The target is a MoaD family protein from Methanobacterium.

Target sequence: MPEIKFLSNLADLTGEKSLTIEYDGEVSGLIDNLDTKFKGKDFKTTIIDDAGNVKDFVKILINGNDIRGTGGLSSPVKDDDEIVIFQTLAGG

Starting nanobody, numbered sequentially along the chain: EVKLVESGGGLVQPGGSLRLSCAASGGTSNWLLEGWYRQTPGKQRDLVADILLNGYPSYGDSVKGRFTISRDNTKNTVYLQMNSLKPEDTAVYYCARFEIDRRGGTIELTHYWGQGTQVTVSS

Modelled complex:
Amino acid sequence: MPEIKFLSNLADLTGEKSLTIEYDGEVSGLIDNLDTKFKGKDFKTTIIDDAGNVKDFVKILINGNDIRGTGGLSSPVKDDDEIVIFQTLAGG
Amino acid sequence: EVKLVESGGGLVQPGGSLRLSCAASGGTSNWLLEGWYRQTPGKQRDLVADILLNGYPSYGDSVKGRFTISRDNTKNTVYLQMNSLKPEDTAVYYCARFEIDRRGGTIELTHYWGQGTQVTVSS
């Protein structure tokens, strides 16, 4: 199962530093699953803008690689992946 | 401890260019990314550009196509080439480095900030 790690203010938002989740698909679907898990915490709207893109201040790294370099929200998530999500600025 | 020192700011006319430098000292090979942020009085800092350890750059929408971030690993220095400057680019520009610390399977993020350098775009 992929392991998802939340740093800084996202750990505060979710109430967790890390979790594992049974998931196979693209980053976009993973975010939807996480938004459901963190119902009422505005997880998806914190990291995705109104146009459906990852916000500029948000980094999503799969095994240390920014998804913007691997296909964005269409990047594949694999069984042993480490996914790190953080914002480079504290929220506005 | 990492120390970041920005230089290269100044006054320039619209349409002009500046190159900002950020020299880093101290720290470890554990850094994750370095970047440039800017702030106008009374507003929050905005991302201008950043660059990952592997060299992958990212840009804020307002500067794409005009600014270029790069890094010289031998000088431990990150650069921001700013072309086609506009009055809206007027701000204090801050360099930042984000380092990770992996202890016992957890990831902790440490932020380092420079003192800032003023960029003013005015006729």

All structures and outcomes here are predicted by computation, and none has been measured in an experiment.

We begin with L52D/R102I. In the starting binder, our first baseline, Leu52 in CDR2 rests against target Asp66, while Arg102 in CDR3 forms a salt bridge with target Glu82 near the like-charged target Lys5. The variant ranks far worse. It yields no reliable pose, so contacts cannot tell us which substitution is responsible.

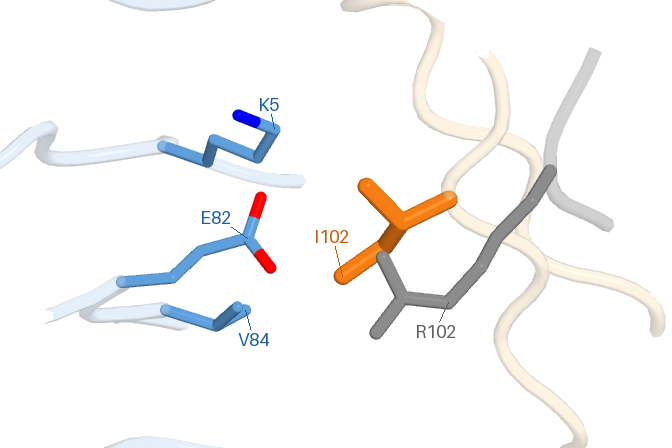
R102I is shown near target Lys5, Glu82 and Val84, with the old side chain gray, the new one orange and target residues blue. Each close-up shows one of several predicted models, with close polar atoms joined by dashes; only those that persist from model to model count as bonds in the text.

Next comes Y59F/G105K. Binder Tyr59 in CDR2 only grazes target Asp56, and Gly105 in CDR3 has no lasting partner. The pair is predicted to be tolerated, and the baseline stays. Lys105 makes a backbone hydrogen bond to target Lys5, while Phe59 has no stable contact. Small packing gains and losses elsewhere may cancel.

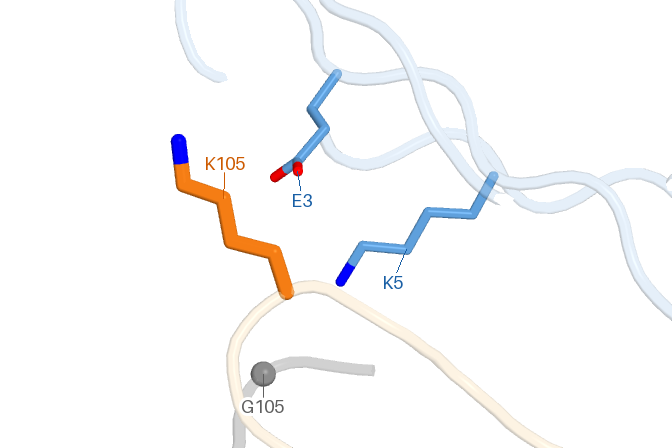
G105K is shown with target Glu3 and Lys5.

In S58H/I107F, the binder changes CDR2's Ser58, which hydrogen-bonds to target Lys59, and CDR3's Ile107, which lies against target Lys5 and Leu7. This variant ranks far better and becomes the baseline. His58 both packs against and hydrogen-bonds to target Asp56 and Arg68, and Phe107 adds target Val84 to the old contacts. The rings probably reach surface that the smaller side chains miss, though we cannot divide the credit.

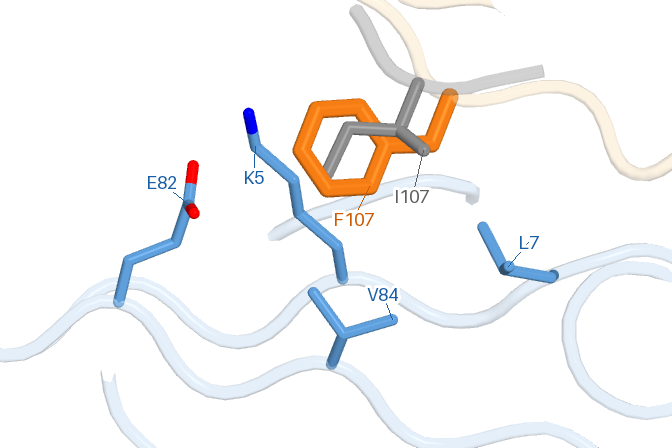
I107F is shown with target Lys5, Leu7, Glu82 and Val84.

Now take W31Y/L52D/T106E. Binder Leu52 touches target Leu61 and Asp66, whereas Trp31 in CDR1 and Thr106 in CDR3 have no regular partners. The ranking hardly moves, so the baseline stands. Asp52 gives up target Leu61 but hydrogen-bonds to the backbone of target Asp66, perhaps an even trade. Glu106 merely brushes target Lys17, and Tyr31 stays unengaged.

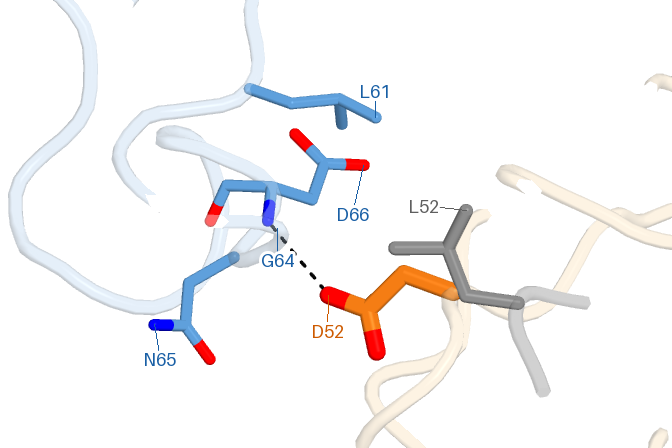
L52D is shown with target Leu61, Gly64, Asn65 and Asp66.

F98W/L109F enlarges two CDR3 residues: Phe98, against target Thr88, and Leu109, against target Leu7 and Phe86. The variant is predicted to be tolerated, without displacing the baseline. Both new rings keep the old partners, and Phe109 also reaches target Ser8. This patch seems to accommodate extra bulk without rewarding it.

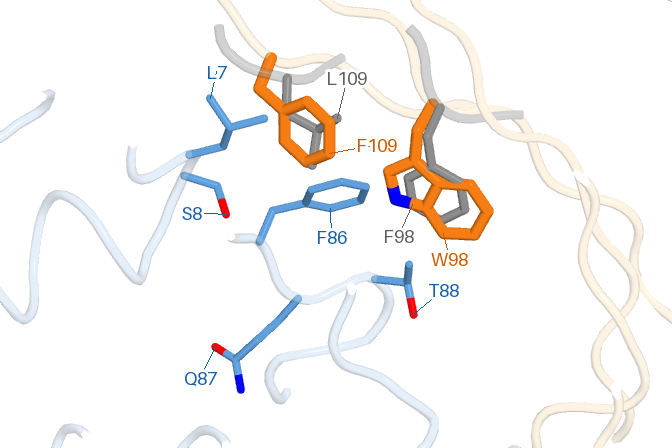
L109F and F98W are shown with target Leu7, Ser8, Phe86 and Thr88.

L52N/F98R/F107I alters the binder's contacts with target Leu61 and Asp66, with target Thr88, and with target Lys5, Leu7 and Val84, respectively. It is predicted to be severely damaging. No dependable complex emerges. Putting a charge at a packing position may be costly, but that remains a guess.

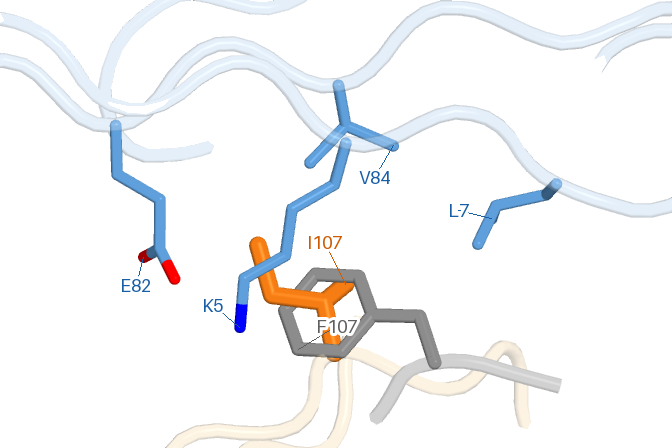
F107I is shown with target Lys5, Leu7, Glu82 and Val84.

Consider L33D/F98I/I100N. Binder Leu33 in CDR1 leans on target Lys59, Phe98 on target Thr88, and Ile100 in CDR3 on target Leu7. The result ranks far worse. Its placement is too uncertain to read, although making two hydrophobic contact residues polar plausibly undermines the packing.

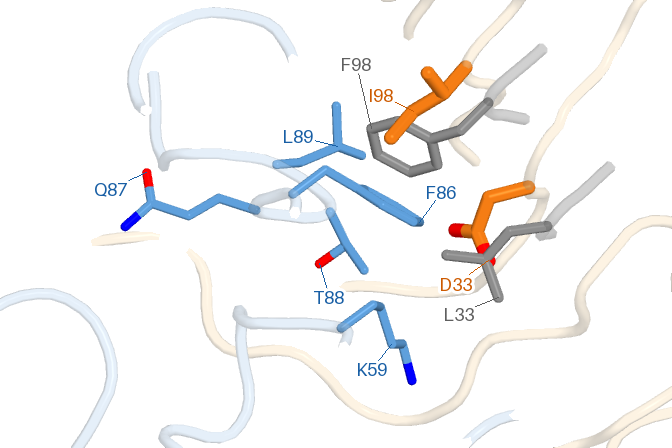
F98I and L33D are shown with target Lys59, Phe86, Thr88 and Leu89.

D50L/N54G lies within CDR2, where Asp50 forms a salt bridge with target Lys59 and Asn54 hydrogen-bonds to target Asn65. This is predicted to be highly damaging, and no trustworthy pose results. Neither replacement can make those side-chain bonds, suggesting that at least one of them matters.

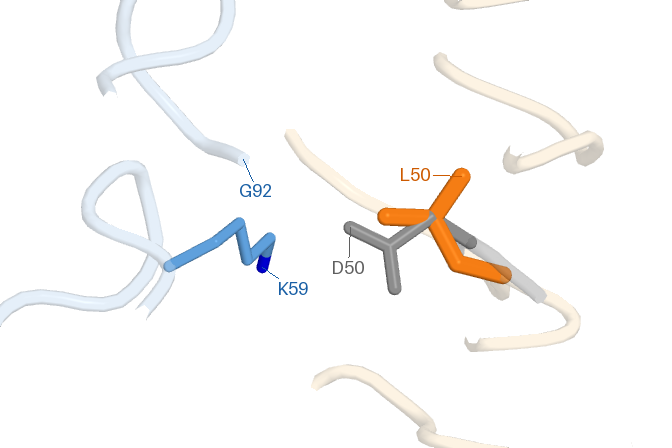
D50L is shown with target Lys59 and Gly92.

We turn to Y56V/F107L. Tyr56 in CDR2 covers target Asp66, Arg68 and Gly69, hydrogen-bonding to the backbone of the latter two, and Phe107 covers target Lys5, Leu7 and Val84. The variant ranks worse. Leu107 keeps the same partners, but Val56 scarcely reaches target Gly69, so losing the tyrosine is the likelier cause.

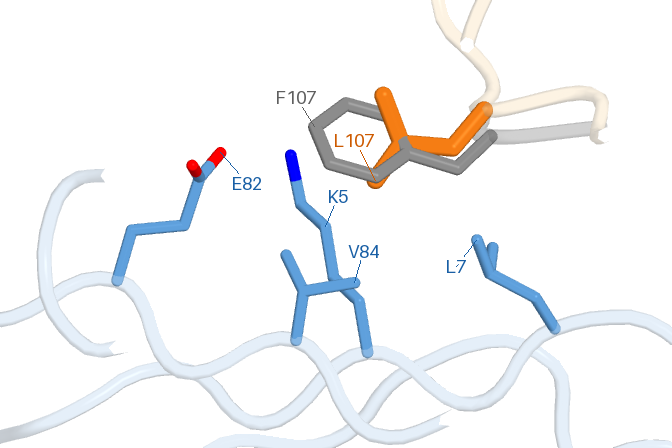
F107L is shown with target Lys5, Leu7, Glu82 and Val84.

In W31Y/H58T/R102D/L109N, the well-engaged binder residues are His58, on target Asp56 and Arg68, and Leu109, on target Leu7 and Phe86. Arg102 just skims target Glu82, and Trp31 has no stable partner. This combination ranks far worse. Thr58 hydrogen-bonds to target Lys59 and Asn109 to target Ser8, while Tyr31 and Asp102 hold no contacts. The new bonds apparently cannot replace the lost packing.

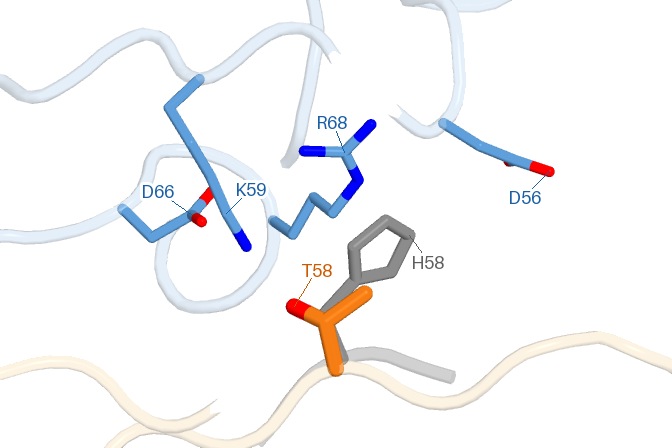
H58T is shown with target Asp56, Lys59, Asp66 and Arg68.

W31Y/L33V/H58F/F107L changes the binder's unengaged Trp31, Leu33 on target Lys59, His58 on target Asp56 and Arg68, and Phe107 on the target patch around Leu7. It is predicted to be strongly damaging. Val33 meets target Phe86, and Leu107 retains its neighbors. Phe58 preserves the packing but loses histidine's hydrogen bonds, a plausible cause that this variant does not isolate.

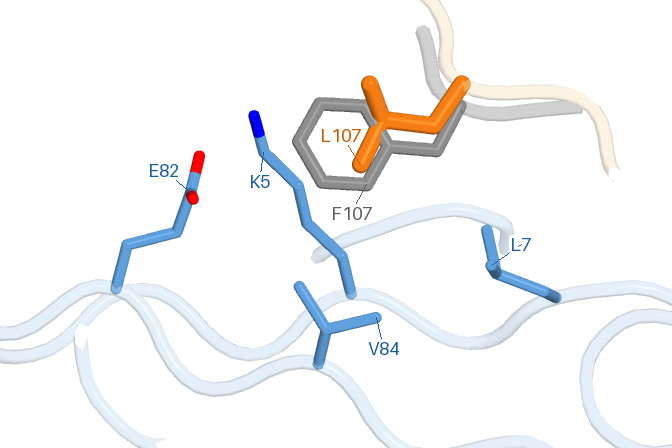
F107L appears beside target Lys5, Leu7, Glu82 and Val84.

With W31Q/R102K, we replace binder Trp31, which lacks a persistent contact, and Arg102, which grazes target Glu82. The variant ranks about level with the baseline and is not kept. Neither new residue engages the target, so there is probably little to lose or gain.

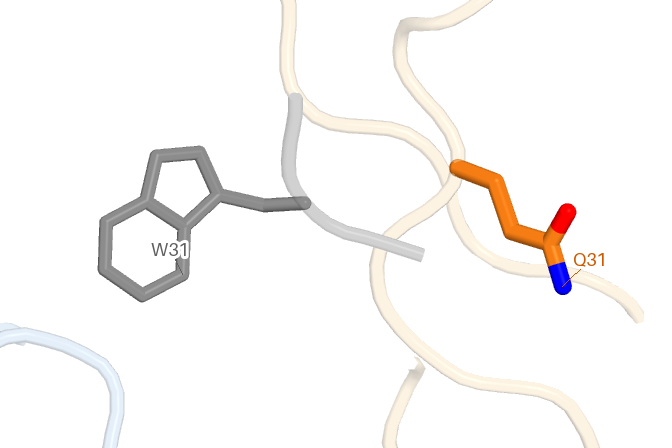
W31Q is shown with the old binder laid onto the new pose and no target residue close enough to draw.

W31E/F107L again changes binder Trp31, along with the ring lying on target Lys5, Leu7 and Val84. It is predicted to be tolerated, leaving the baseline in place. Glu31 finds no partner, and Leu107 maintains the packing. Leucine seems adequate here, which points to the accompanying substitutions in the earlier F107L variants.

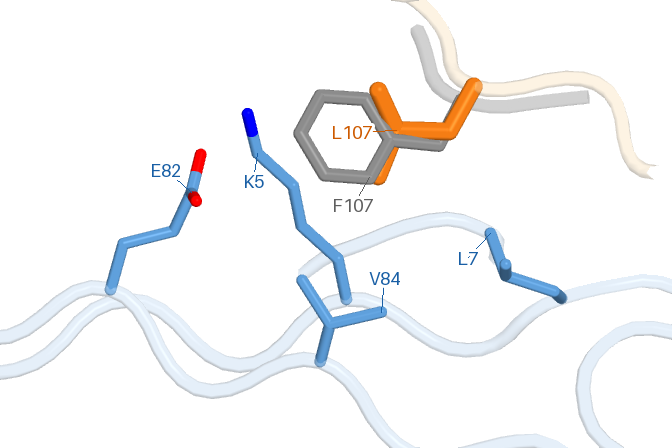
F107L is drawn among target Lys5, Leu7, Glu82 and Val84.

Next is W31Y/L52D/L53Q/T106E. Of these binder positions, only Leu52 has steady contacts, with target Leu61 and Asp66. The variant is predicted to be advantageous, and all four substitutions enter the baseline. Tyr31 now settles against target Asn63, Gly64, Glu82 and Val84, hydrogen-bonding to that glutamate. Asp52 bonds to the backbone of target Asp66, Gln53 touches target Gly64, and Glu106 forms a salt bridge with target Lys17. Only L53Q, in CDR2, separates this from the neutral W31Y/L52D/T106E, so glutamine makes the difference in this setting, perhaps by letting Tyr31 seat itself.

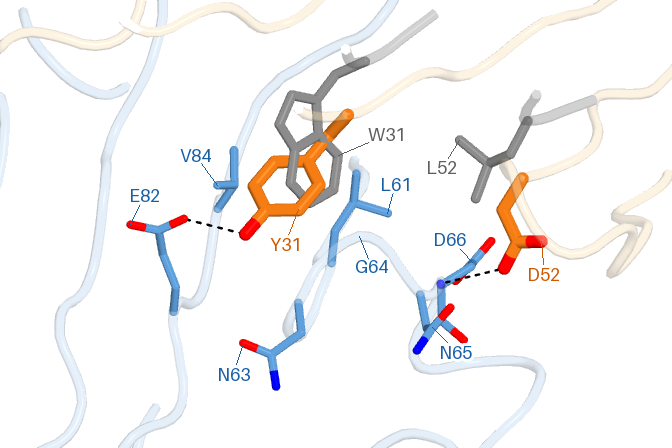
W31Y and L52D are shown with target Asn63, Gly64, Asp66, Glu82 and Val84.

On this baseline we revisit Y56V/F107L. Binder Tyr56 lies on target Arg68 and Gly69, bonding to the arginine's backbone, and Phe107 meets target Lys5, Glu82 and Val84. The pair ranks worse. Val56 retains only target Gly69, Leu107 touches target Lys5 and Leu7, and binder Tyr31 loses its hydrogen bond and some packing. Either substitution could contribute.

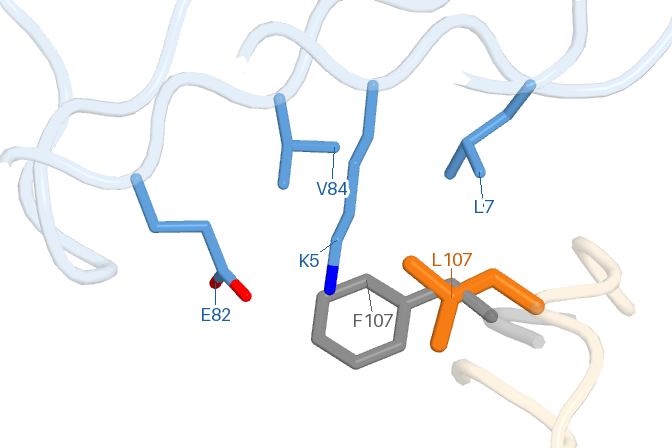
F107L is shown near target Lys5, Leu7, Glu82 and Val84.

N30I/L33V/E34M falls in CDR1, where Leu33 contacts target Lys59 and Phe86, and Asn30 and Glu34 have no lasting target partners. It ranks better and is carried forward. Val33 now touches target Leu61, while binder Asp50 gains packing with target Lys59 and binder Phe98 with target Phe86. The smaller valine may let its neighbors settle closer. Ile30 and Met34 remain unengaged, so contacts do not explain any part they play.

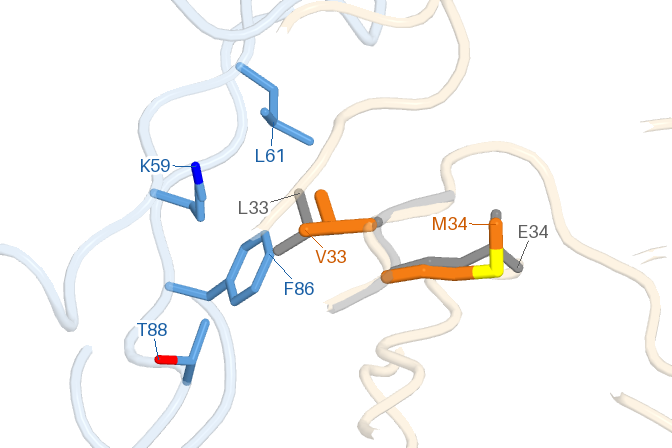
L33V and E34M are shown with target Lys59, Leu61, Phe86 and Thr88.

The best design overall combines N30I/W31Y/L33V/E34M/L52D/L53Q/S58H/T106E/I107F. It ranks far better than the start, and its interface is predicted with confidence.

Final sequence: EVKLVESGGGLVQPGGSLRLSCAASGGTSIYLVMGWYRQTPGKQRDLVADIDQNGYPHYGDSVKGRFTISRDNTKNTVYLQMNSLKPEDTAVYYCARFEIDRRGGEFELTHYWGQGTQVTVSS

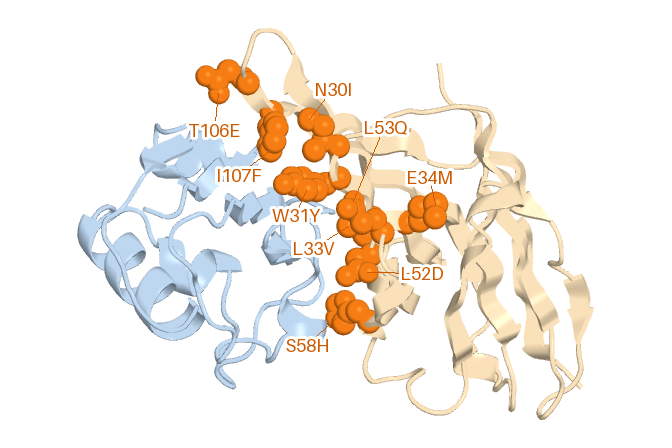
The final complex is shown with the target pale blue, the binder pale orange and side chains that differ from the start as orange spheres.

So what does this target want? The predictions favor hydrophobic cover for target Leu7, Val84, Phe86 and Thr88, supplied by binder Phe98, Ile100, Phe107 and Leu109. The binder's framework residues Tyr37, Leu47 and Trp113 extend that cover to target Phe57 and Leu89.

Alongside it, they favor rings that both pack and hydrogen-bond: binder His58 at target Asp56 and Arg68, Tyr56 at the target's Arg68 backbone, and Tyr31, accompanied by Gln53, at target Glu82. They also support keeping binder Asp50 opposite target Lys59 and Asn54 opposite target Asn65.

They disfavor charged or polar replacements at the hydrophobic CDR3 positions, valine at binder position 56, and threonine or phenylalanine at 58, while extra bulk at 98 and 109 brings no evident gain. Because these substitutions come in groups, each preference at a single position remains an inference.